# Nanobody variants against a Pneumocystis 4'-phosphopantetheinyl transferase domain-containing protein

Target sequence: MIRGIGIDIVCTNRIIKIFERRRTFVEKFCKRILRIDEQNTRPDLNDKNRLIFWICTRWAAKEAAFKAINFKQKLRWKDIQICKYENNQPYIQLWNKGKQAEQMKLSISHDGDYVIAFVIW

Starting nanobody (VHH): EVQLLESGGGEVQPGGSLRLSCAASGFLIDFYDVSWYRQAPGKQREWVSEIDADGNIKYAESVKGRFTISRDNAKNTLYLQMSSLRAEDTAVYYCAKSETPEPNSPPAHWGQGTLVTVKP

Predicted complex (target, then binder):
């Protein structure tokens, strides 16, 4: 049974401009938005294109997850973990009070300057 | 599209109270830093209060103890409860959303404002 759906799109060029204006953006984004195990997957800071894509995919996916749940559960940014199966297919692991909760289906696509995330709850 | 819609302004006697509302759409209000600003005639817009994405609340020194910021996630609405109002609180009040979800992100989206007038 589908309990909700969410979609979000992020323009990578907008995020590049933010990164150029505010040098602490990446560190602060990681600290507030990402779980420790997500932070450990961060690309090299010198590889800007991979870094921006990595940020945009996680941002879009977490926004899509928030939209799919739509206040039916109280969530914070770090309650949502972007994970991959062994075959590199992405999914979402939800967390509740430090314990693993349900999982959500996640699909990510990109073309040109845009990243789109689609989440099913 | 991000939209912020203030309401609740009006005229009030000194010492009176008002509750301002800011209805948000296009984003979830508890996931960004959201704030109140005000602008008195002939003056620069000044920060009043903020509730950040982590739930931490801050106030400008001039309003501490008199103003209370809060939000209702179910209604996606930000509030400012103002009490013990003074003539210097007369201003147009604006709510604002931070540009990005990380700490110290500057405001980037603004409402149209709602006028608060405290009679002399």
């Amino acid at each position: 049974m589908i309990r909700g759906i969410g979609i979000d799109i992020v323009c990578t060029n907008r995020i590049i401009k933010i990164f150029e204006r505010r040098r602490t953006f990446v560190e602060k984004f990681c600290k507030r938005i990402l779980r420790i195990d997500e932070q450990n997957t961060r690309p090299d800071l010198n590889d800007k294109n991979r870094l921006i894509f990595w940020i945009c995919t996680r941002w879009a996916a977490k926004e899509a997850a928030f939209k799919a749940i739509n206040f039916k559960q109280k969530l914070r940014w770090k309650d949502i973990q972007i994970c991959k199966y062994e075959n590199n297919q992405p999914y979402i692991q939800l967390w509740n009070k430090g314990k693993q909760a349900e999982q959500m289906k996640l699909s990510i696509s990109h073309d040109g300057d845009y990243v789109i995330a689609f989440v099913i709850w | 599209e991000v939209q912020l819609l203030e309401s609740g302004g009006g005229e009030v006697q000194p010492g009176g109270s008002l509750r301002l509302s800011c209805a948000a759409s296009g984003f979830l209000i508890d996931f960004y830093d959201v704030s109140w600003y005000r602008q008195a005639p002939g003056k620069q817009r000044e920060w009043v209060s903020e509730i950040d994405a982590d739930g931490n609340i801050k106030y400008a020194e001039s309003v501490k103890g008199r103003f209370t910021i809060s939000r209702d996630n179910a209604k996606n609405t930000l509030y400012l409860q103002m009490s013990s109002l003074r003539a210097e609180d007369t201003a147009v009040y604006y709510c604002a959303k931070s540009e990005t979800p990380e700490p110290n992100s500057p405001p980037a989206h603004w409402g149209q404002g709602t006028l608060v007038t405290v009679k002399p």

## The site

The site on this Pneumocystis protein is largely helical. It combines hydrophobic residues, including Phe25, Phe29, Ile33, Trp59, Phe66 and Trp77, with the basic Arg14, Lys28 and Arg32 and the acidic Glu63. Target loops contribute Arg22, Phe71 and Arg76.

All structures and binding outcomes here are computational predictions, with no experimental measurement behind them. Each mutant is compared with its parent, the best design up to that point. Residues are numbered sequentially along each chain, not by an antibody scheme.

## CDR1 and the middle of CDR3

The first mutant, L28Y in CDR1, ranks higher than the starting design. Both leucine and tyrosine lie against target Phe66 and Phe71, so the contacts alone do not explain the gain. An aromatic ring may fit these phenylalanines better than a branched aliphatic chain does. L28Y is carried forward.

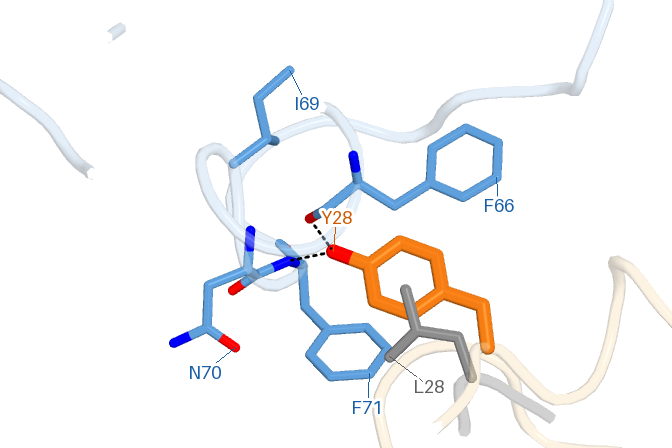
L28Y beside target Phe66, Ile69, Asn70 and Phe71, with the old side chain in gray, the new one in orange and target residues in blue. Only one of the repeated predictions is pictured each time, with dashes for its possible hydrogen bonds; some don't hold up in repeat predictions, and the text doesn't count them.

With P101D in CDR3, predicted affinity is far lower. The parent's Pro101 sits among target Phe29, Ile33, Trp59 and Trp77, and its backbone hydrogen-bonds to target Arg32. The mutant cannot be placed reliably on the target. Burying a carboxylate among these nonpolar groups is probably costly, and removing the proline ring may also loosen the loop. Pro101 stays.

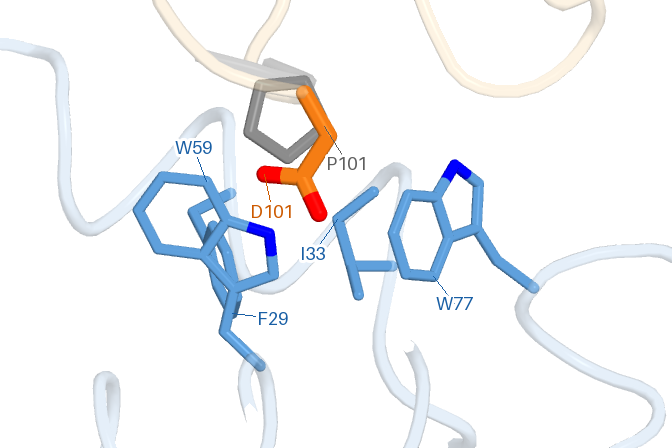
P101D laid onto the parent's pose, with target Phe29, Ile33, Trp59 and Trp77.

F31V and V34T in CDR1, combined with N104D in CDR3, are computed to be favorable. Val31 gives up the phenylalanine's contact with target Leu75 but still meets target Phe66, Arg76 and Trp77, keeping the backbone hydrogen bond to the last. Binder position 34 has no lasting contact as either residue. At position 104, a hydrogen bond to target Lys28 becomes a salt bridge, a natural pairing for a lysine. No single mutation can be credited, and all three pass into the new parent.

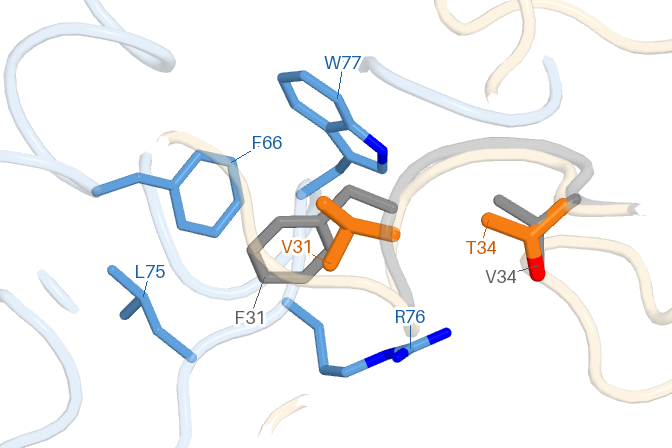
F31V and V34T, with target Phe66, Leu75, Arg76 and Trp77.

The CDR1 mutant D30S scores above that parent and replaces it. Binder Asp30 forms both a salt bridge and a backbone hydrogen bond with target Arg76, whereas serine keeps only the backbone bond. The contacts offer no clear reason for the improvement. One possibility is that the ion pair does not repay the cost of stripping water from the aspartate.

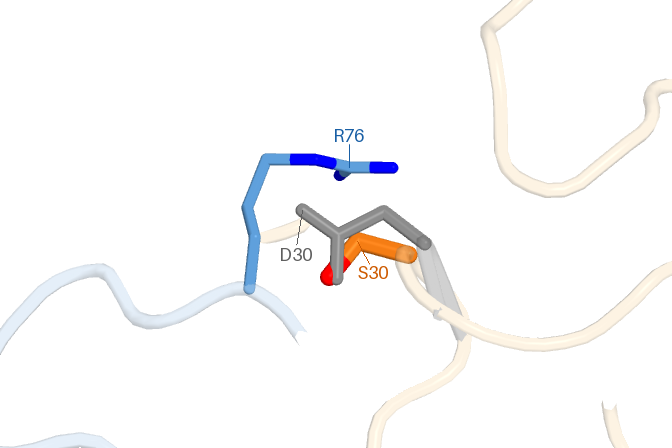
D30S beside target Arg76.

Combining Y28E and Y32R in CDR1 with D54I in CDR2 is expected to hurt greatly. In the current parent, Tyr28 rests on target Phe66 and Phe71 and also hydrogen-bonds to the Phe71 backbone. Binder Tyr32 hydrogen-bonds to target Trp59 and Glu63 and lies against Trp77, while binder Asp54 pairs with target Arg32. No dependable complex emerges for the mutant. It plausibly suffers from placing charges against aromatic surfaces while removing a salt bridge, although these effects cannot be separated. None of the mutations is kept.

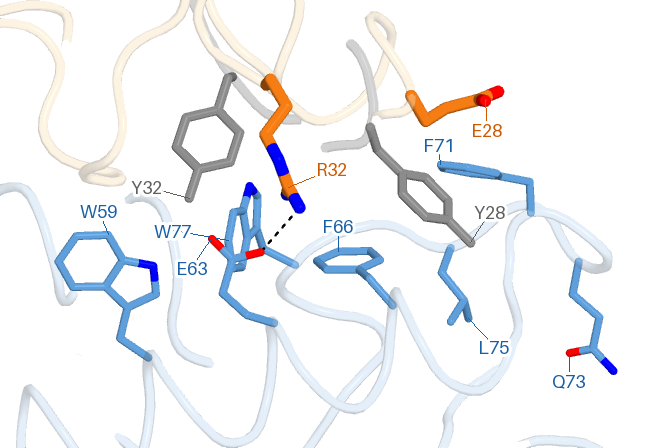
Y28E and Y32R, with target Trp59, Glu63, Phe66, Phe71, Gln73, Leu75 and Trp77.

## Around target Arg32

D33G, in CDR1, ranks lower than the parent. Binder Asp33 forms a salt bridge with target Arg32, and glycine leaves nothing in its place. CDR3 contacts shift too: Glu99 trades target Arg14 for Arg21, Thr100 gains target Arg22 and Phe25, and Pro103 leaves target Lys28. The new contacts apparently do not make up for the losses, and Asp33 is retained.

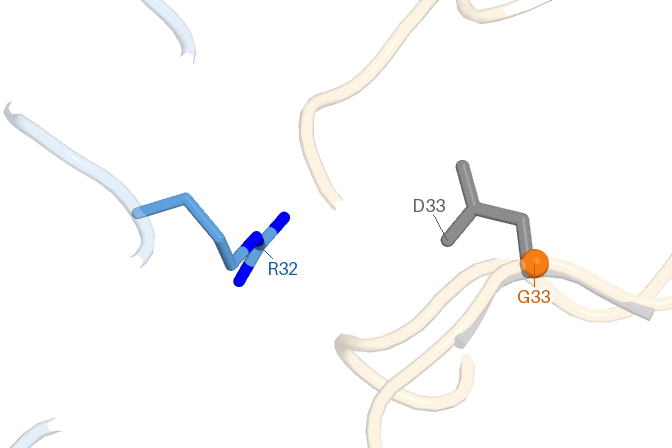
D33G beside target Arg32.

The CDR2 mutation D52I is computed to be unfavorable and is dropped. Either side chain only grazes target Arg32, so the cause may be indirect. Although binder Glu99 gains a salt bridge with target Arg21, binder Ser30 and Ala53 lose their backbone hydrogen bonds to target Arg76. This suggests that isoleucine disturbs the seating of CDR1 and CDR2.

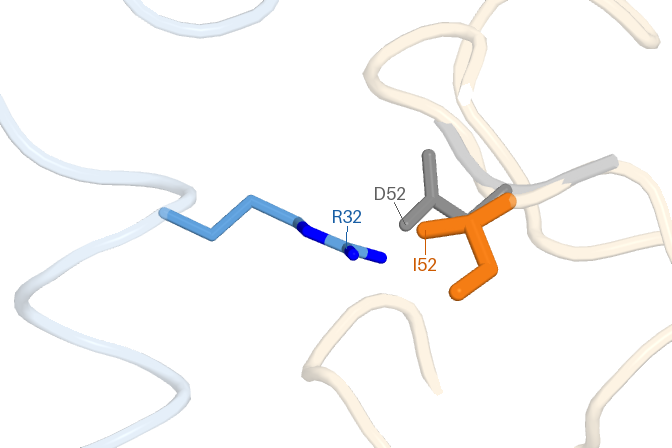
D52I beside target Arg32.

P101D, now made in the current parent, scores far below it. Proline's contacts with target Phe29, Ile33, Trp59, Trp77 and Arg32 again give way to an uncertain binding mode. The intervening mutations do not appear to make a charge more tolerable here, even with target Arg32 nearby. The parent is unchanged.

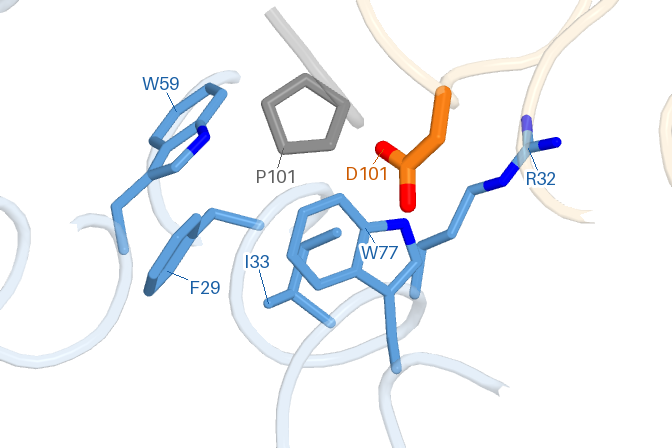
P101D with target Phe29, Arg32, Ile33, Trp59 and Trp77.

## CDR3 and its neighboring loops

Predicted affinity is much lower when the CDR1 reversion Y28L accompanies E102V and P103Q in CDR3. Leu28 still touches target Phe66 and Phe71 but lacks the hydroxyl for a hydrogen bond. Val102 preserves the glutamate's packing against target Phe25, Lys28 and Phe29, without its salt bridge to Arg22. Gln103 stays on target Arg32 and gains a backbone hydrogen bond to Arg22, but loses Lys28.

Nearby, binder Pro101 loses target Phe29, binder Glu99 switches from target Arg14 to Arg21, and binder Thr100 picks up target Ile18 and Phe25. Given the earlier L28Y result, the reversion probably contributes, and a rearranged CDR3 may add to the cost. The set is discarded.

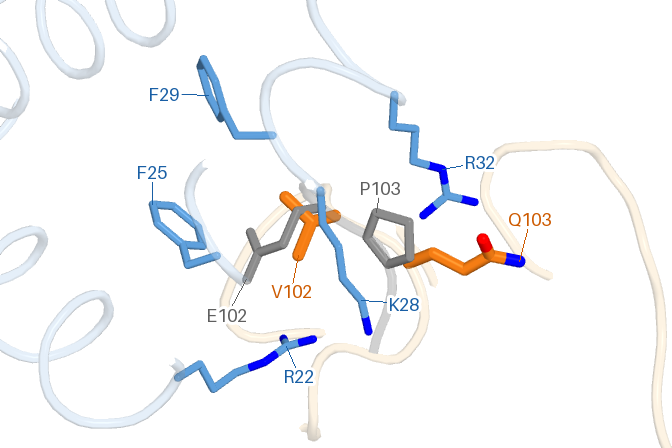
E102V and P103Q, with target Arg22, Phe25, Lys28, Phe29 and Arg32.

The single CDR3 mutant T100M ranks far lower than the parent. Threonine lies against target Trp59, and methionine extends that contact to target Ile15, Ile18 and Phe25, while binder Glu99 loses its salt bridge with target Arg14. These changes do not readily account for so large a drop. The longer side chain may crowd the site despite touching more hydrophobic surface. Thr100 remains.

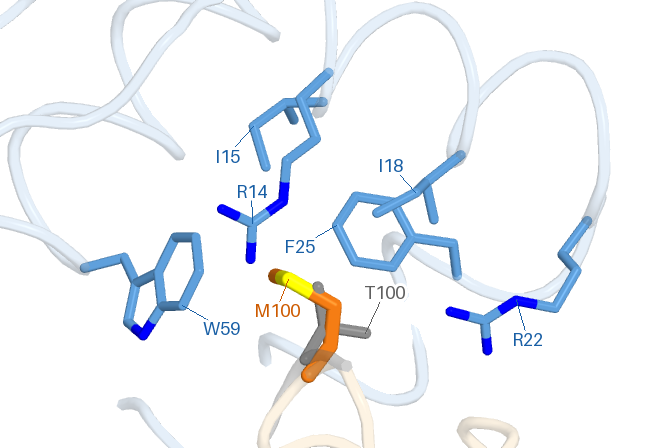
T100M with target Arg14, Ile15, Ile18, Arg22, Phe25 and Trp59.

D52E and A53H in CDR2, together with P101N in CDR3, are computed to be strongly unfavorable and are not kept. In the parent, Asp52 is marginal to the interface, while Ala53 fits against target Arg32 and hydrogen-bonds through its backbone to target Arg76. The mutant has no trustworthy docked structure. By analogy with P101D, a polar asparagine in proline's hydrophobic pocket is a likely cause, though the larger CDR2 side chains could also interfere.

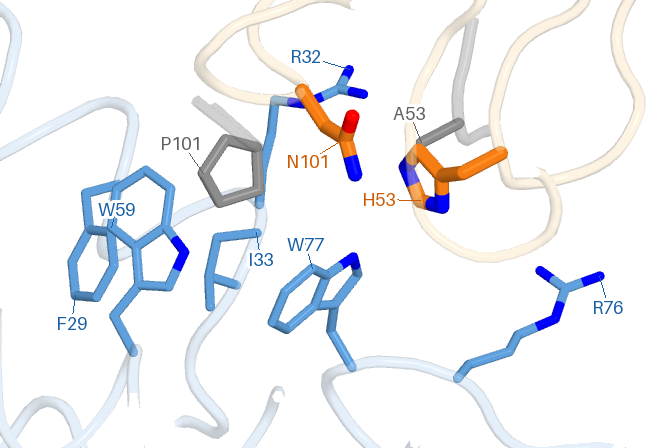
P101N and A53H, with target Phe29, Arg32, Ile33, Trp59, Arg76 and Trp77.

A mutant carrying D33P in CDR1 and D104E and S105G in CDR3 scores below the parent. Binder positions 33 and 104 lose their salt bridges to target Arg32 and Lys28, respectively, and position 105 still only brushes target Arg22. Binder Ser30 and Ala53 lose their backbone bonds to target Arg76, and Ala53 also leaves target Arg32. New contacts from binder Tyr28 to target Gln73 and Leu75, and from binder Glu99 to target Arg21, seem insufficient to compensate. The parent stands.

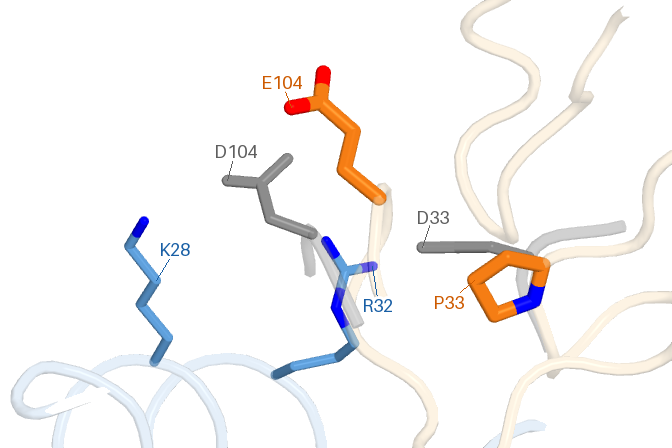
D104E and D33P, with target Lys28 and Arg32.

In CDR1, Y28D is expected to hurt binding. Aspartate still touches target Phe71 but loses tyrosine's contact with Phe66 and its hydrogen bond to the Phe71 backbone. Elsewhere, binder Glu99 exchanges target Arg14 for Arg21 and Arg22, and binder Thr100 gains a hydrogen bond to that same Arg22. A short, charged side chain probably covers the aromatic patch poorly, and Tyr28 is retained.

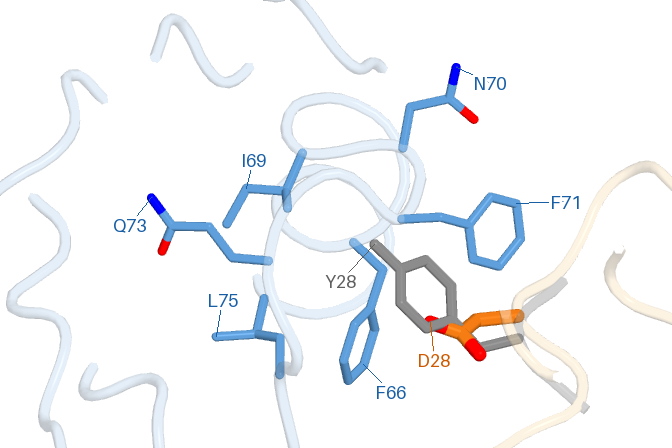
Y28D with target Phe66, Ile69, Asn70, Phe71, Gln73 and Leu75.

On its own, D104E in CDR3 ranks about level with the parent. Both acids form a salt bridge with target Lys28, so the extra methylene appears to be tolerated. This suggests that the earlier loss with D33P, D104E and S105G depends on at least one of the other two mutations. The parent keeps Asp104.

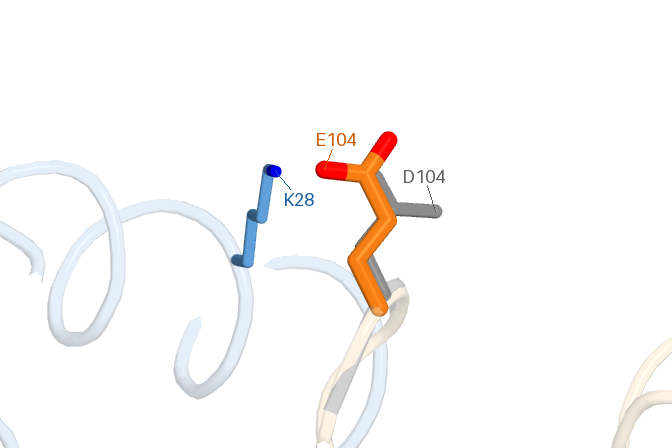
D104E beside target Lys28.

For P101R in CDR3, predicted affinity is far lower, and the mutation is not adopted. The modelled complex is too uncertain to assign contacts. Arginine is long and charged, and presumably cannot occupy proline's place among target Phe29, Ile33, Trp59 and Trp77. With aspartate also disfavored, the difficulty seems to be the loss of a compact, rigid, nonpolar residue, whatever the sign of the charge.

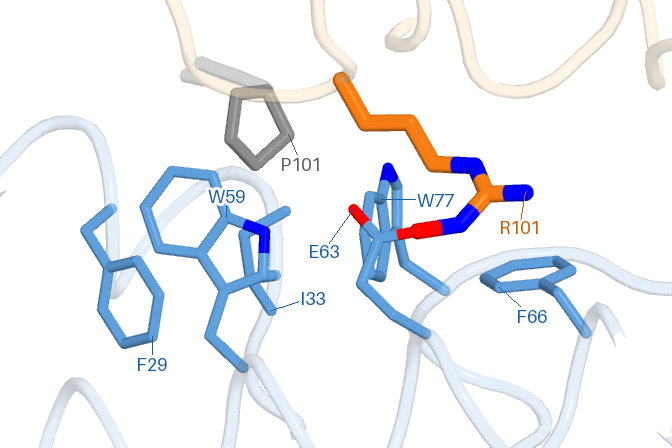
P101R with target Phe29, Ile33, Trp59, Glu63, Phe66 and Trp77.

## The interface as a whole

The best design carries L28Y, D30S, F31V, V34T and N104D. It ranks far higher than the starting nanobody, and its interface is predicted with confidence.

Final sequence: EVQLLESGGGEVQPGGSLRLSCAASGFYISVYDTSWYRQAPGKQREWVSEIDADGNIKYAESVKGRFTISRDNAKNTLYLQMSSLRAEDTAVYYCAKSETPEPDSPPAHWGQGTLVTVKP

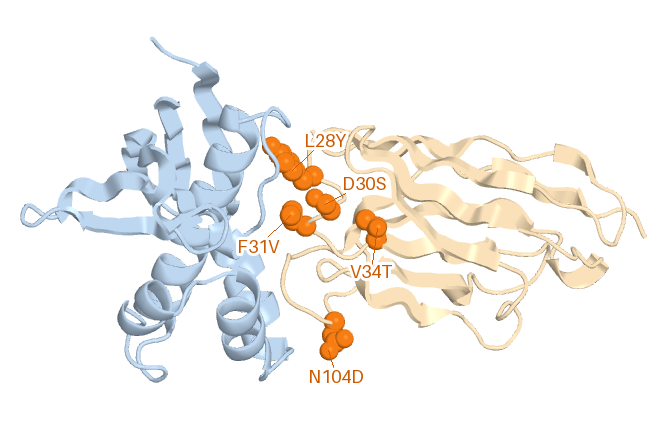
The final complex, with the target in pale blue, the binder in pale orange and side chains that differ from the start as orange spheres.

The predictions favor a binder that fits the target's aromatic surfaces closely. Binder Pro101 occupies the pocket formed by target Phe29, Ile33, Trp59 and Trp77, with a small threonine preferred to methionine beside it at position 100. In CDR1, tyrosine at 28 is favored over leucine or aspartate against target Phe66 and Phe71. Binder Val31 and Tyr32 both meet target Trp77, although neither position is varied alone.

Around this core, the favored design sets binder Asp33 and Asp54 against target Arg32, Glu102 against target Arg22, and an acid of either length at 104 against target Lys28. Of these charges, only that of Asp33 is removed in isolation. Not every salt bridge is predicted to help: serine outranks aspartate at binder position 30, keeping just the backbone bond to target Arg76.

The predictions argue against charged, and probably other polar, residues at binder position 101, and against methionine at 100, an acid at 28, loss of the acid at 33 and isoleucine at 52.